# Fitting a minibinder to cross-pathway control WD-repeat protein 2

A protein surface that mixes aromatic rings with charged and polar groups poses a chemical problem: a binder has to cover the rings while making up for the water it strips from their neighbours. Here that surface belongs to the eukaryotic cross-pathway control WD-repeat protein 2, and its partner is a 64-residue minibinder.

Target sequence: MASDQLRFLGSLEGHKGWVTAIATSQENPDMILTASRDKTIIVWQLTRDEDSYGYPKRILTGHNHFVSDVVISSDGQFALSSSWDHTLRLWDLNTGATTRRFVGHTSDVLSVSFSADNRQIVSGSRDKTIKLWNTLGECKYDIKDECHTEWVSCVRFSPNVSNPVIVSCGWDRVVKVWELSKFKLKTNHYGHTGYINTVSVSPDGSLAASGGKDGITMLWDLNEGKHLYSLEAGDIVNALVFSPNRYWLCAATASCVKIFDLESKSIVDELKPAYTDVQDEGRQPECVSIAWSADGQTLFAGFTDNQLRVWTVTS

Starting binder: VSLFDQFFKEYGNLLPAAEMRQLAIENGASPEFLEEFDAIDADPDLSDVGKESAFAALLAELEA

Folding the sequences together gives this model.
Amino acid sequence: MASDQLRFLGSLEGHKGWVTAIATSQENPDMILTASRDKTIIVWQLTRDEDSYGYPKRILTGHNHFVSDVVISSDGQFALSSSWDHTLRLWDLNTGATTRRFVGHTSDVLSVSFSADNRQIVSGSRDKTIKLWNTLGECKYDIKDECHTEWVSCVRFSPNVSNPVIVSCGWDRVVKVWELSKFKLKTNHYGHTGYINTVSVSPDGSLAASGGKDGITMLWDLNEGKHLYSLEAGDIVNALVFSPNRYWLCAATASCVKIFDLESKSIVDELKPAYTDVQDEGRQPECVSIAWSADGQTLFAGFTDNQLRVWTVTS
Amino acid sequence: VSLFDQFFKEYGNLLPAAEMRQLAIENGASPEFLEEFDAIDADPDLSDVGKESAFAALLAELEA
């Protein structure tokens, strides 16, 4: 039996569609954001009470279609979102207002990321492009040369300021690493036998993890540009996140959230929502988004039954 | 509005398979497309997220 190192704390209800992305903030540890297919973003105030873990403080409206991703600036003052309405939006978290719309993609925008200094924005889209924007809404670069040949499912800035890169993945089964100084392709990472849904970069910027259709999580060395090893997720991987303070990688799969110890390569825990009275279809909710609190103590998971579920590390 | 987007009802759930199938027919889907569609719909090993992804891949082939 896997070690029971995480304990379920409760659910947060409010969304009317899948919870597609979760953002946490070191600057505001009692605030989290969730994006949803209900076209909204909820700003949650965490209370951590036994009977109520948190409540919706504000609802950000304006997107005209599913919200696919959401991230928070490092100072905790802004949110950035992407949507199937072909746009990104920058939100002032103090007022709840959109301060900028980012227009240029010609299809669904699936992923968005801030650079470590909050001056650059990257987006990935079903239009097969990666776009770089400033915070004023201007598209500065359109990465098309040697770009993905199918949908770009996920893009992430590396937190490594001394060797800044962008990592991308797509339905062409490739993970790509891009140099920011010249916006040129640095590395193609091959090996996946199915489309890739997600890529994550370790807190120190040394590793990337990718996963998707083939049920394999692959670990890549971003410094040496090579494959390190693979982990068996056992089902389609929807999302990946590194722990900020442990050598753990979490994989949201169709059947459960698996947590791997990257040193031993063993399973730390497997998390499932409690099956309750569900509709007659008999379908188990699937995890499609995950995020750690900045201190690494709390794991948030977003599900296809519109719930946000919360676990804590017991030790 | 793409055919894939037409597969969704309010709050982002897929339409019933029969309605999606009919929309595909109305948009010129071949018998080969419909055979693959039916195989995806009937696959007992695909989760809801997996079926959605498989339909998305199939529709991308039709668009090409």

Every structure and every effect on binding described here comes from computation, not experiment. Each trial mutates the parent sequence, meaning the best binder so far, and is compared with it.

Trial 1. Problem: Does D5N do anything to binding? Solution: Not really; it is predicted to be neutral and is not kept. In helix 1, Asp5 lies near the target's like-charged Asp108, whereas Asn5 hydrogen-bonds to it and rests against target Trp84. Contacts elsewhere are both gained and lost, and the apparently better chemistry brings no net benefit.

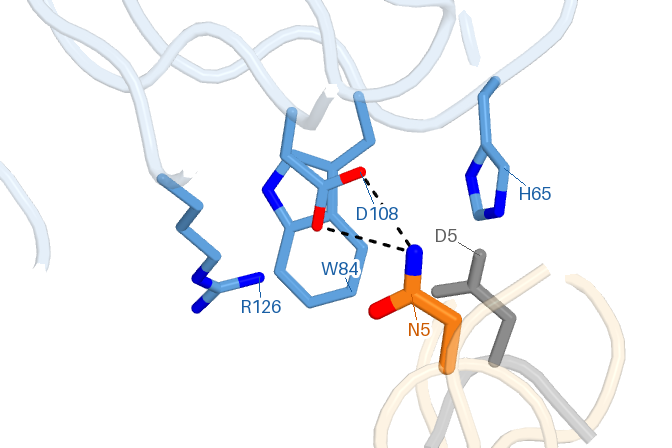
D5N beside target Trp84 and Asp108, with the old side chain gray, the new one orange and target residues blue. Here and below, any dashes link polar atoms that lie close in one sampled model; the text follows the consensus of the predictions, so the two can differ.

Trial 2. Problem: Evaluate the effect of S47N on affinity. Solution: Predicted affinity falls sharply. Ser47, in the loop before helix 4, hydrogen-bonds to target Glu286. The larger amide may not fit where the hydroxyl does, but the variant has no reliable bound structure to inspect.

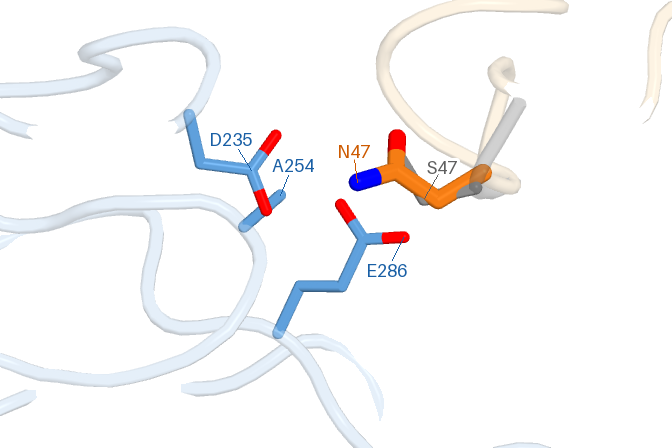
S47N with target Asp235, Ala254 and Glu286.

Trial 3. Problem: Would dropping Y11P with E52M mean missing a better binder? Solution: No; modelled binding is far weaker. Loop residue Tyr11 lies against target Lys16 and Asp38, while Glu52 in helix 4 forms a salt bridge with target Arg37. Ring and charge disappear together, and the variant cannot be placed with confidence, so neither mutation can be singled out.

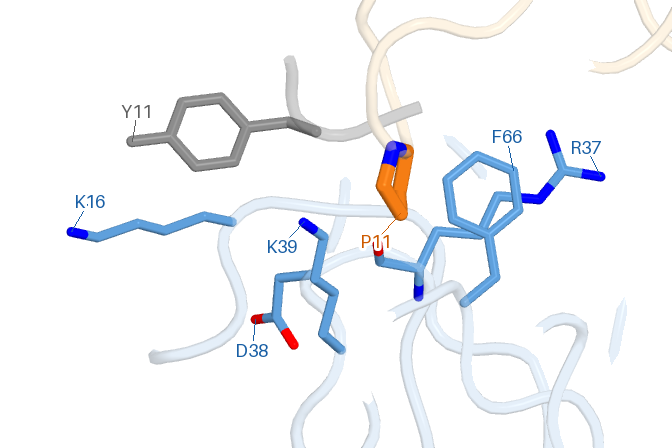
Y11P overlaid on the parent's pose, near target Lys16 and Asp38.

Trial 4. Problem: Does A56T change binding at all? Solution: Yes, it is predicted to weaken it. Both side chains touch target Trp151 from helix 4, so the contacts do not explain the loss. Threonine's branched, polar side chain may suit the helix or the ring less well.

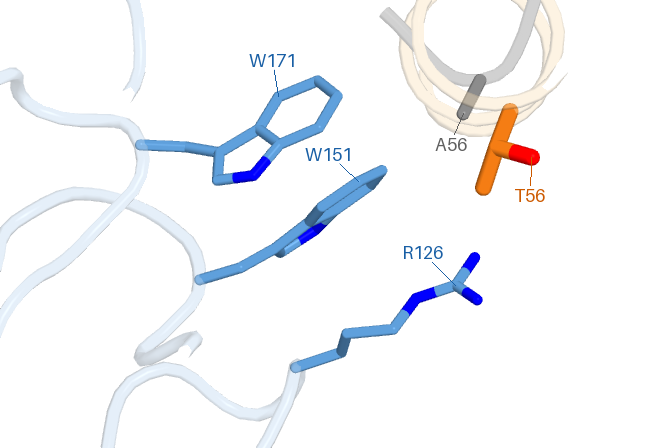
A56T with target Trp151 and Trp171.

Trial 5. Problem: Assess how V49N affects affinity. Solution: Computed affinity decreases. Val49, early in helix 4, nestles against target Trp18 and Glu286, with a backbone hydrogen bond to the latter. Asn49 keeps Trp18 and bonds to target Asn238 but loses Glu286, apparently a poor exchange.

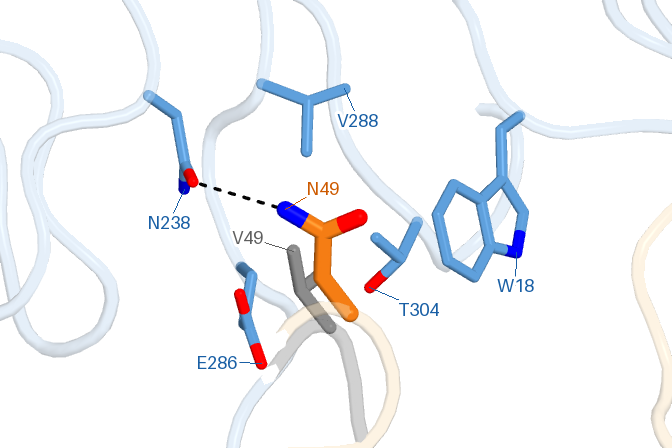
V49N with target Trp18, Asn238 and Glu286.

Trial 6. Problem: Would leaving out S53Q mean missing a better binder? Solution: Yes; it is predicted to bind better and joins the parent sequence. Ser53 in helix 4 touches target Trp171 and Tyr195. Gln53 retains both and adds hydrogen bonds to target Tyr195 and Asn238, suggesting that its longer arm reaches partners serine cannot.

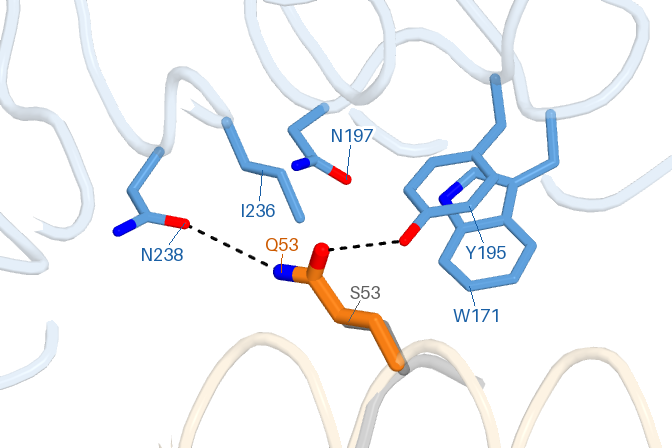
S53Q with target Trp171, Tyr195 and Asn238.

Trial 7. Problem: Does E52Y make any difference to binding? Solution: Yes, it greatly weakens predicted binding. Glu52 touches target Trp18 and pairs with target Arg37. No dependable pose emerges for Tyr52, so lost charge and added bulk remain plausible causes only.

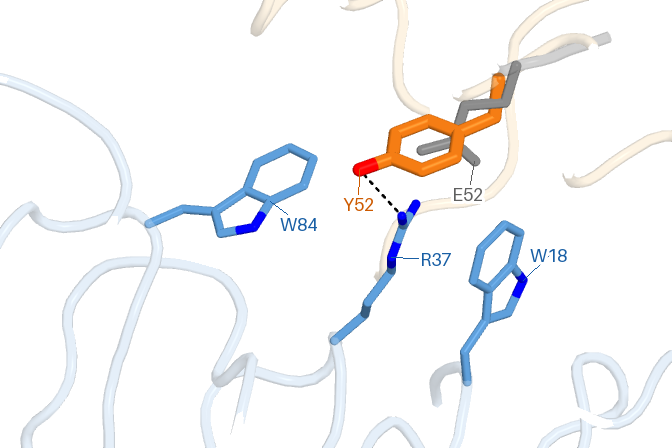
E52Y with target Trp18, Arg37 and Trp84.

Trial 8. Problem: Evaluate the effect of D48Y on affinity. Solution: Predicted affinity increases, and the mutation is kept. At the start of helix 4, Asp48 forms a salt bridge with target Arg283 but sits near negatively charged target Glu286. Tyr48 preserves the backbone hydrogen bond to Glu286 and lies against target Trp18 and Arg283. Better packing and less repulsion probably outweigh the lost bridge.

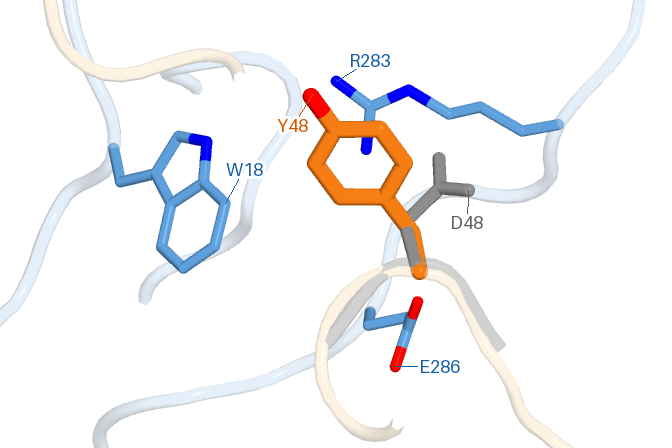
D48Y with target Trp18, Arg283 and Glu286.

Trial 9. Problem: Would skipping A57R mean overlooking a better binder? Solution: No; modelled binding is about the same, and the parent sequence stands. Ala57 in helix 4 only grazes target Trp171. Arg57 leans on that residue and hydrogen-bonds to its backbone, but ordering a flexible side chain may cancel the gain.

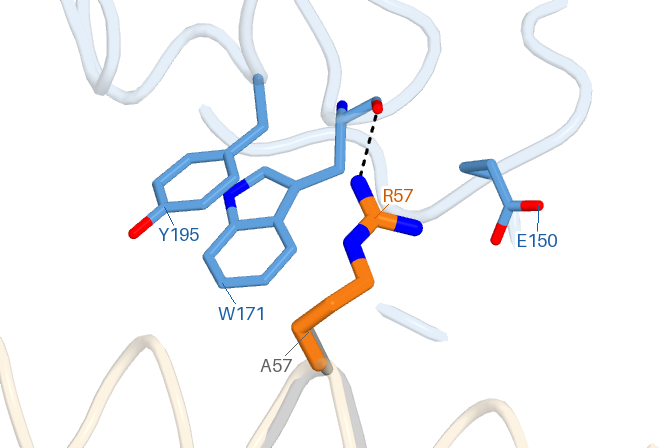
A57R with target Glu150, Trp171 and Tyr195.

Trial 10. Problem: Do A57R and L59V together do anything to binding? Solution: Yes, they are predicted to strengthen it, and both are carried forward. Arg57 again rests on target Trp171, while binder Gln53 loses its bond to target Asn238. Since A57R alone is neutral, L59V appears to matter, at least alongside it. The contacts do not show why: neither leucine nor valine at this helix 4 position steadily touches the target.

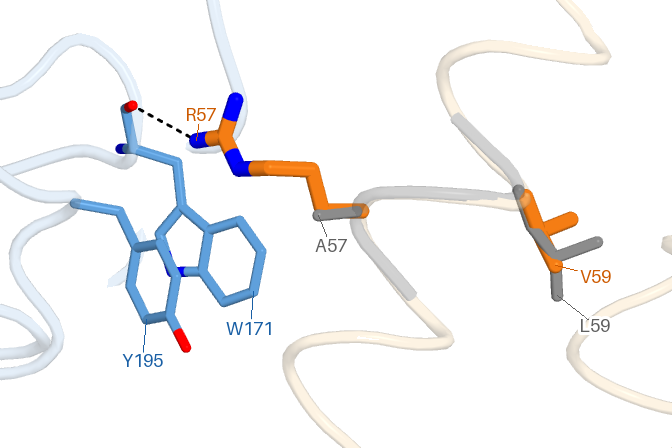
A57R and L59V with target Trp171 and Tyr195.

Trial 11. Problem: Determine how E52S affects affinity. Solution: Computed affinity drops steeply. Short, uncharged Ser52 scarcely reaches target Trp18 and Arg37. New packing by binder Leu46 and Val49 seems unable to replace the glutamate's salt bridge.

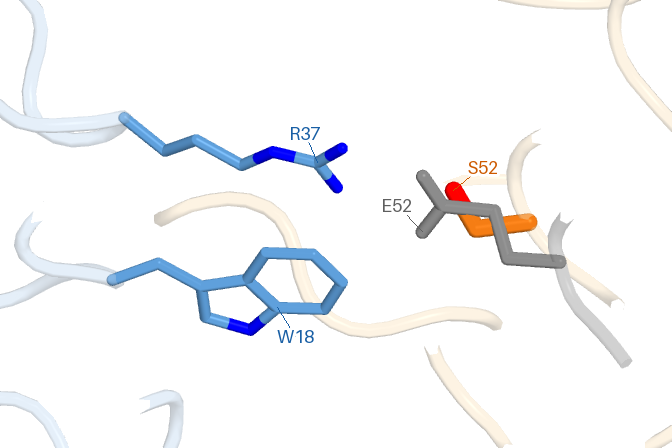
E52S with target Trp18 and Arg37.

Trial 12. Problem: Would dropping F4Y with Q53M forfeit a better binder? Solution: No; predicted binding declines greatly. Either ring at position 4, in helix 1, contacts target Trp84. Met53 still covers target Trp171 and Tyr195 but lacks the hydrogen bonds that Gln53 now makes to target Tyr195 and Asn197. That loss could contribute, although the two mutations are not tested separately.

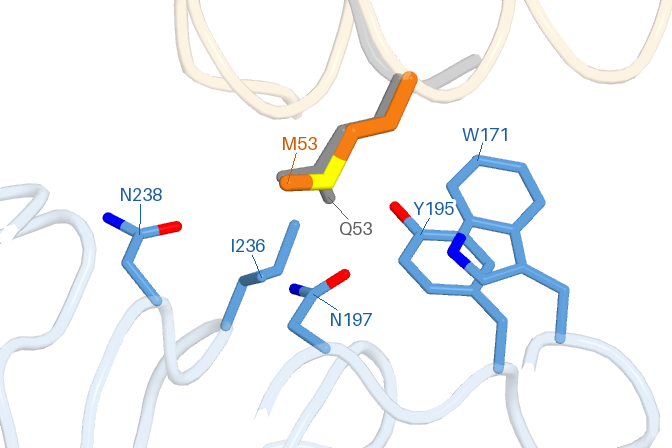
Q53M with target Trp171, Tyr195 and Asn197.

Trial 13. Problem: Does Y11W alter binding at all? Solution: Not really; the prediction is neutral, and Tyr11 stays. Tryptophan meets the same target residues, Lys16 and Asp38, so its larger ring seems to add nothing useful.

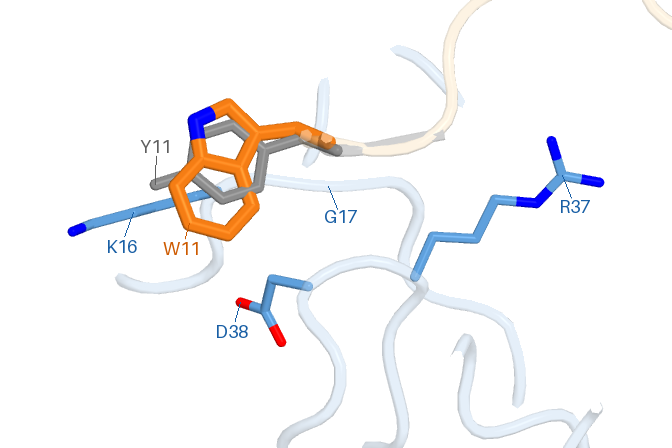
Y11W with target Lys16 and Asp38.

Trial 14. Problem: Evaluate the combined effect of Y48E and Q53H on affinity. Solution: Modelled affinity decreases. Glu48 keeps contact with target Arg283 and Glu286 but gives up target Trp18. His53 bonds to target Tyr195 but not Asn197, and binder Ala60 leaves target Trp151. Either mutation, or both, could be responsible.

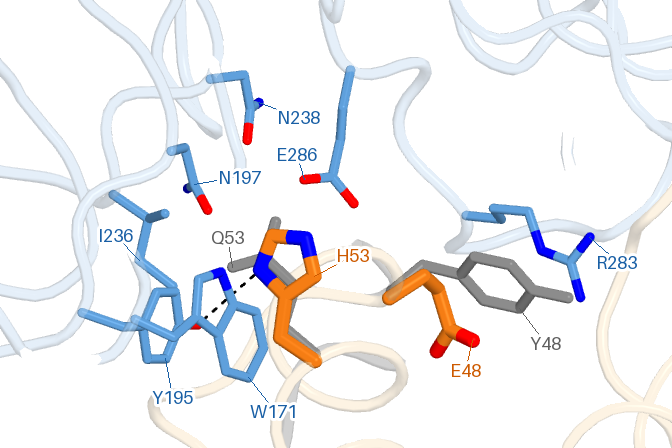
Y48E and Q53H with target Tyr195, Asn197, Arg283 and Glu286.

Trial 15. Problem: Would omitting F8R with S47K mean missing a better binder? Solution: No; binding is expected to decline. Loop residue Phe8 touches target Phe66 and Trp84, whereas Arg8 loses Trp84 and brings positive charge near target Arg37. Lys47 trades serine's bond to target Glu286 for a salt bridge with target Asp235 and contact with target Ala254. Binder Gly12 and Asn13 also lose hydrogen bonds to the target. The losses seem to dominate, though each mutation's share is unknown.

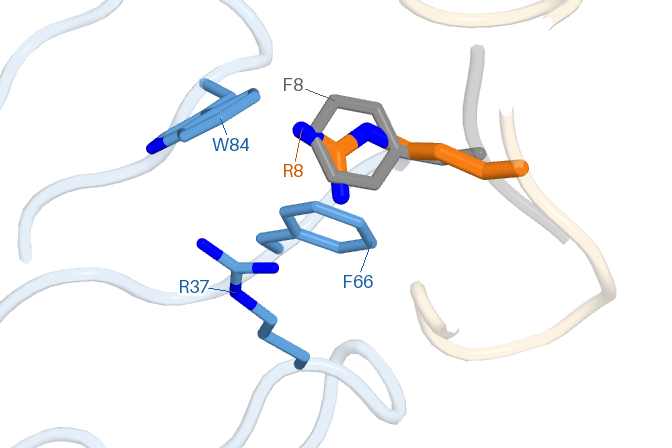
F8R with target Arg37, Phe66 and Trp84.

Trial 16. Problem: Does Y11L do anything to binding? Solution: Yes, it weakens computed binding. Leucine still touches target Lys16 and Asp38, so the contacts offer no explanation. Because tryptophan is tolerated, a broad, flat ring may cover this patch better.

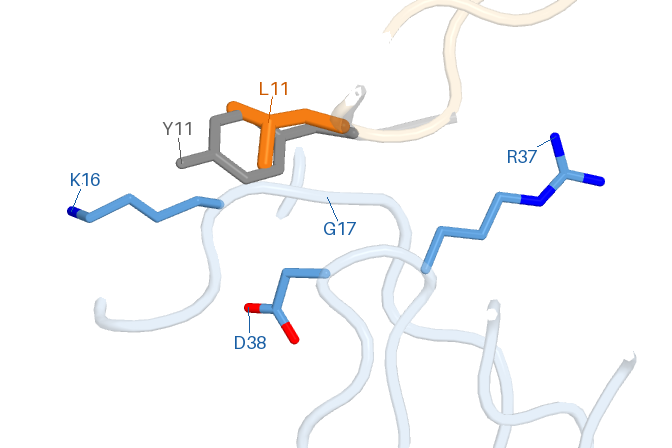
Y11L with target Lys16 and Asp38.

Trial 17. Problem: Assess the effect of E52Q on affinity. Solution: Predicted affinity decreases. Gln52 touches target Trp18 and replaces the salt bridge to target Arg37 with a hydrogen bond. Glutamine nearly matches glutamate in shape, which suggests that charge itself matters. The surviving bond may explain why the loss is milder than with serine or tyrosine.

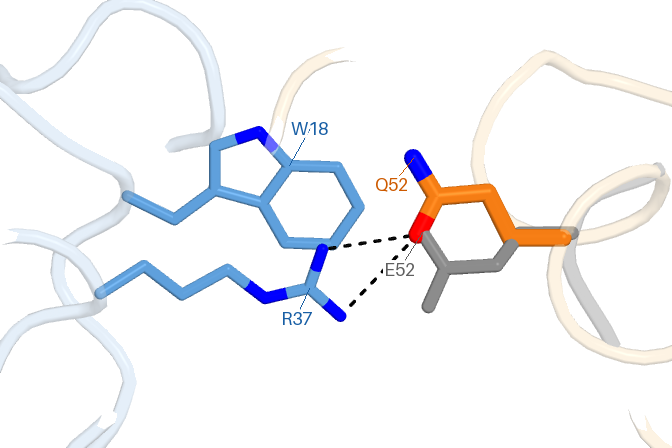
E52Q with target Trp18 and Arg37.

The best design overall is that of trial 10. It carries D48Y, S53Q, A57R and L59V, has a confidently modelled interface, and is predicted to bind far better than the starting binder.

Final binder: VSLFDQFFKEYGNLLPAAEMRQLAIENGASPEFLEEFDAIDADPDLSYVGKEQAFARLVAELEA

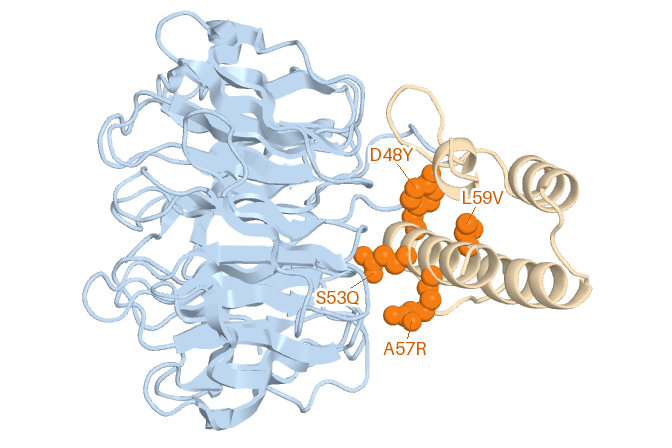
The final complex, with the target pale blue, the binder pale orange and the side chains changed by D48Y, S53Q, A57R and L59V as orange spheres.

The predictions favor an interface built largely on binder helix 4. Position 52 calls for glutamate facing target Arg37, and position 53 for glutamine, which both covers target Trp171 and Tyr195 and forms hydrogen bonds. Tyrosine at 48 and valine at 49 suit the patch around target Trp18 and Glu286, with serine at 47 bonding to that glutamate. Alanine is preferred at 56, against target Trp151, and arginine at 57 is favored when paired with valine at 59. Outside this helix, an aromatic ring is preferred at 11, while binder Phe4 and Phe8 cover target Trp84, though neither is varied alone.

The same predictions argue against removing the charge at 52, placing asparagine at 47 or 49, or using threonine at 56 or leucine at 11. They also caution against counting on an added hydrogen bond alone to improve binding.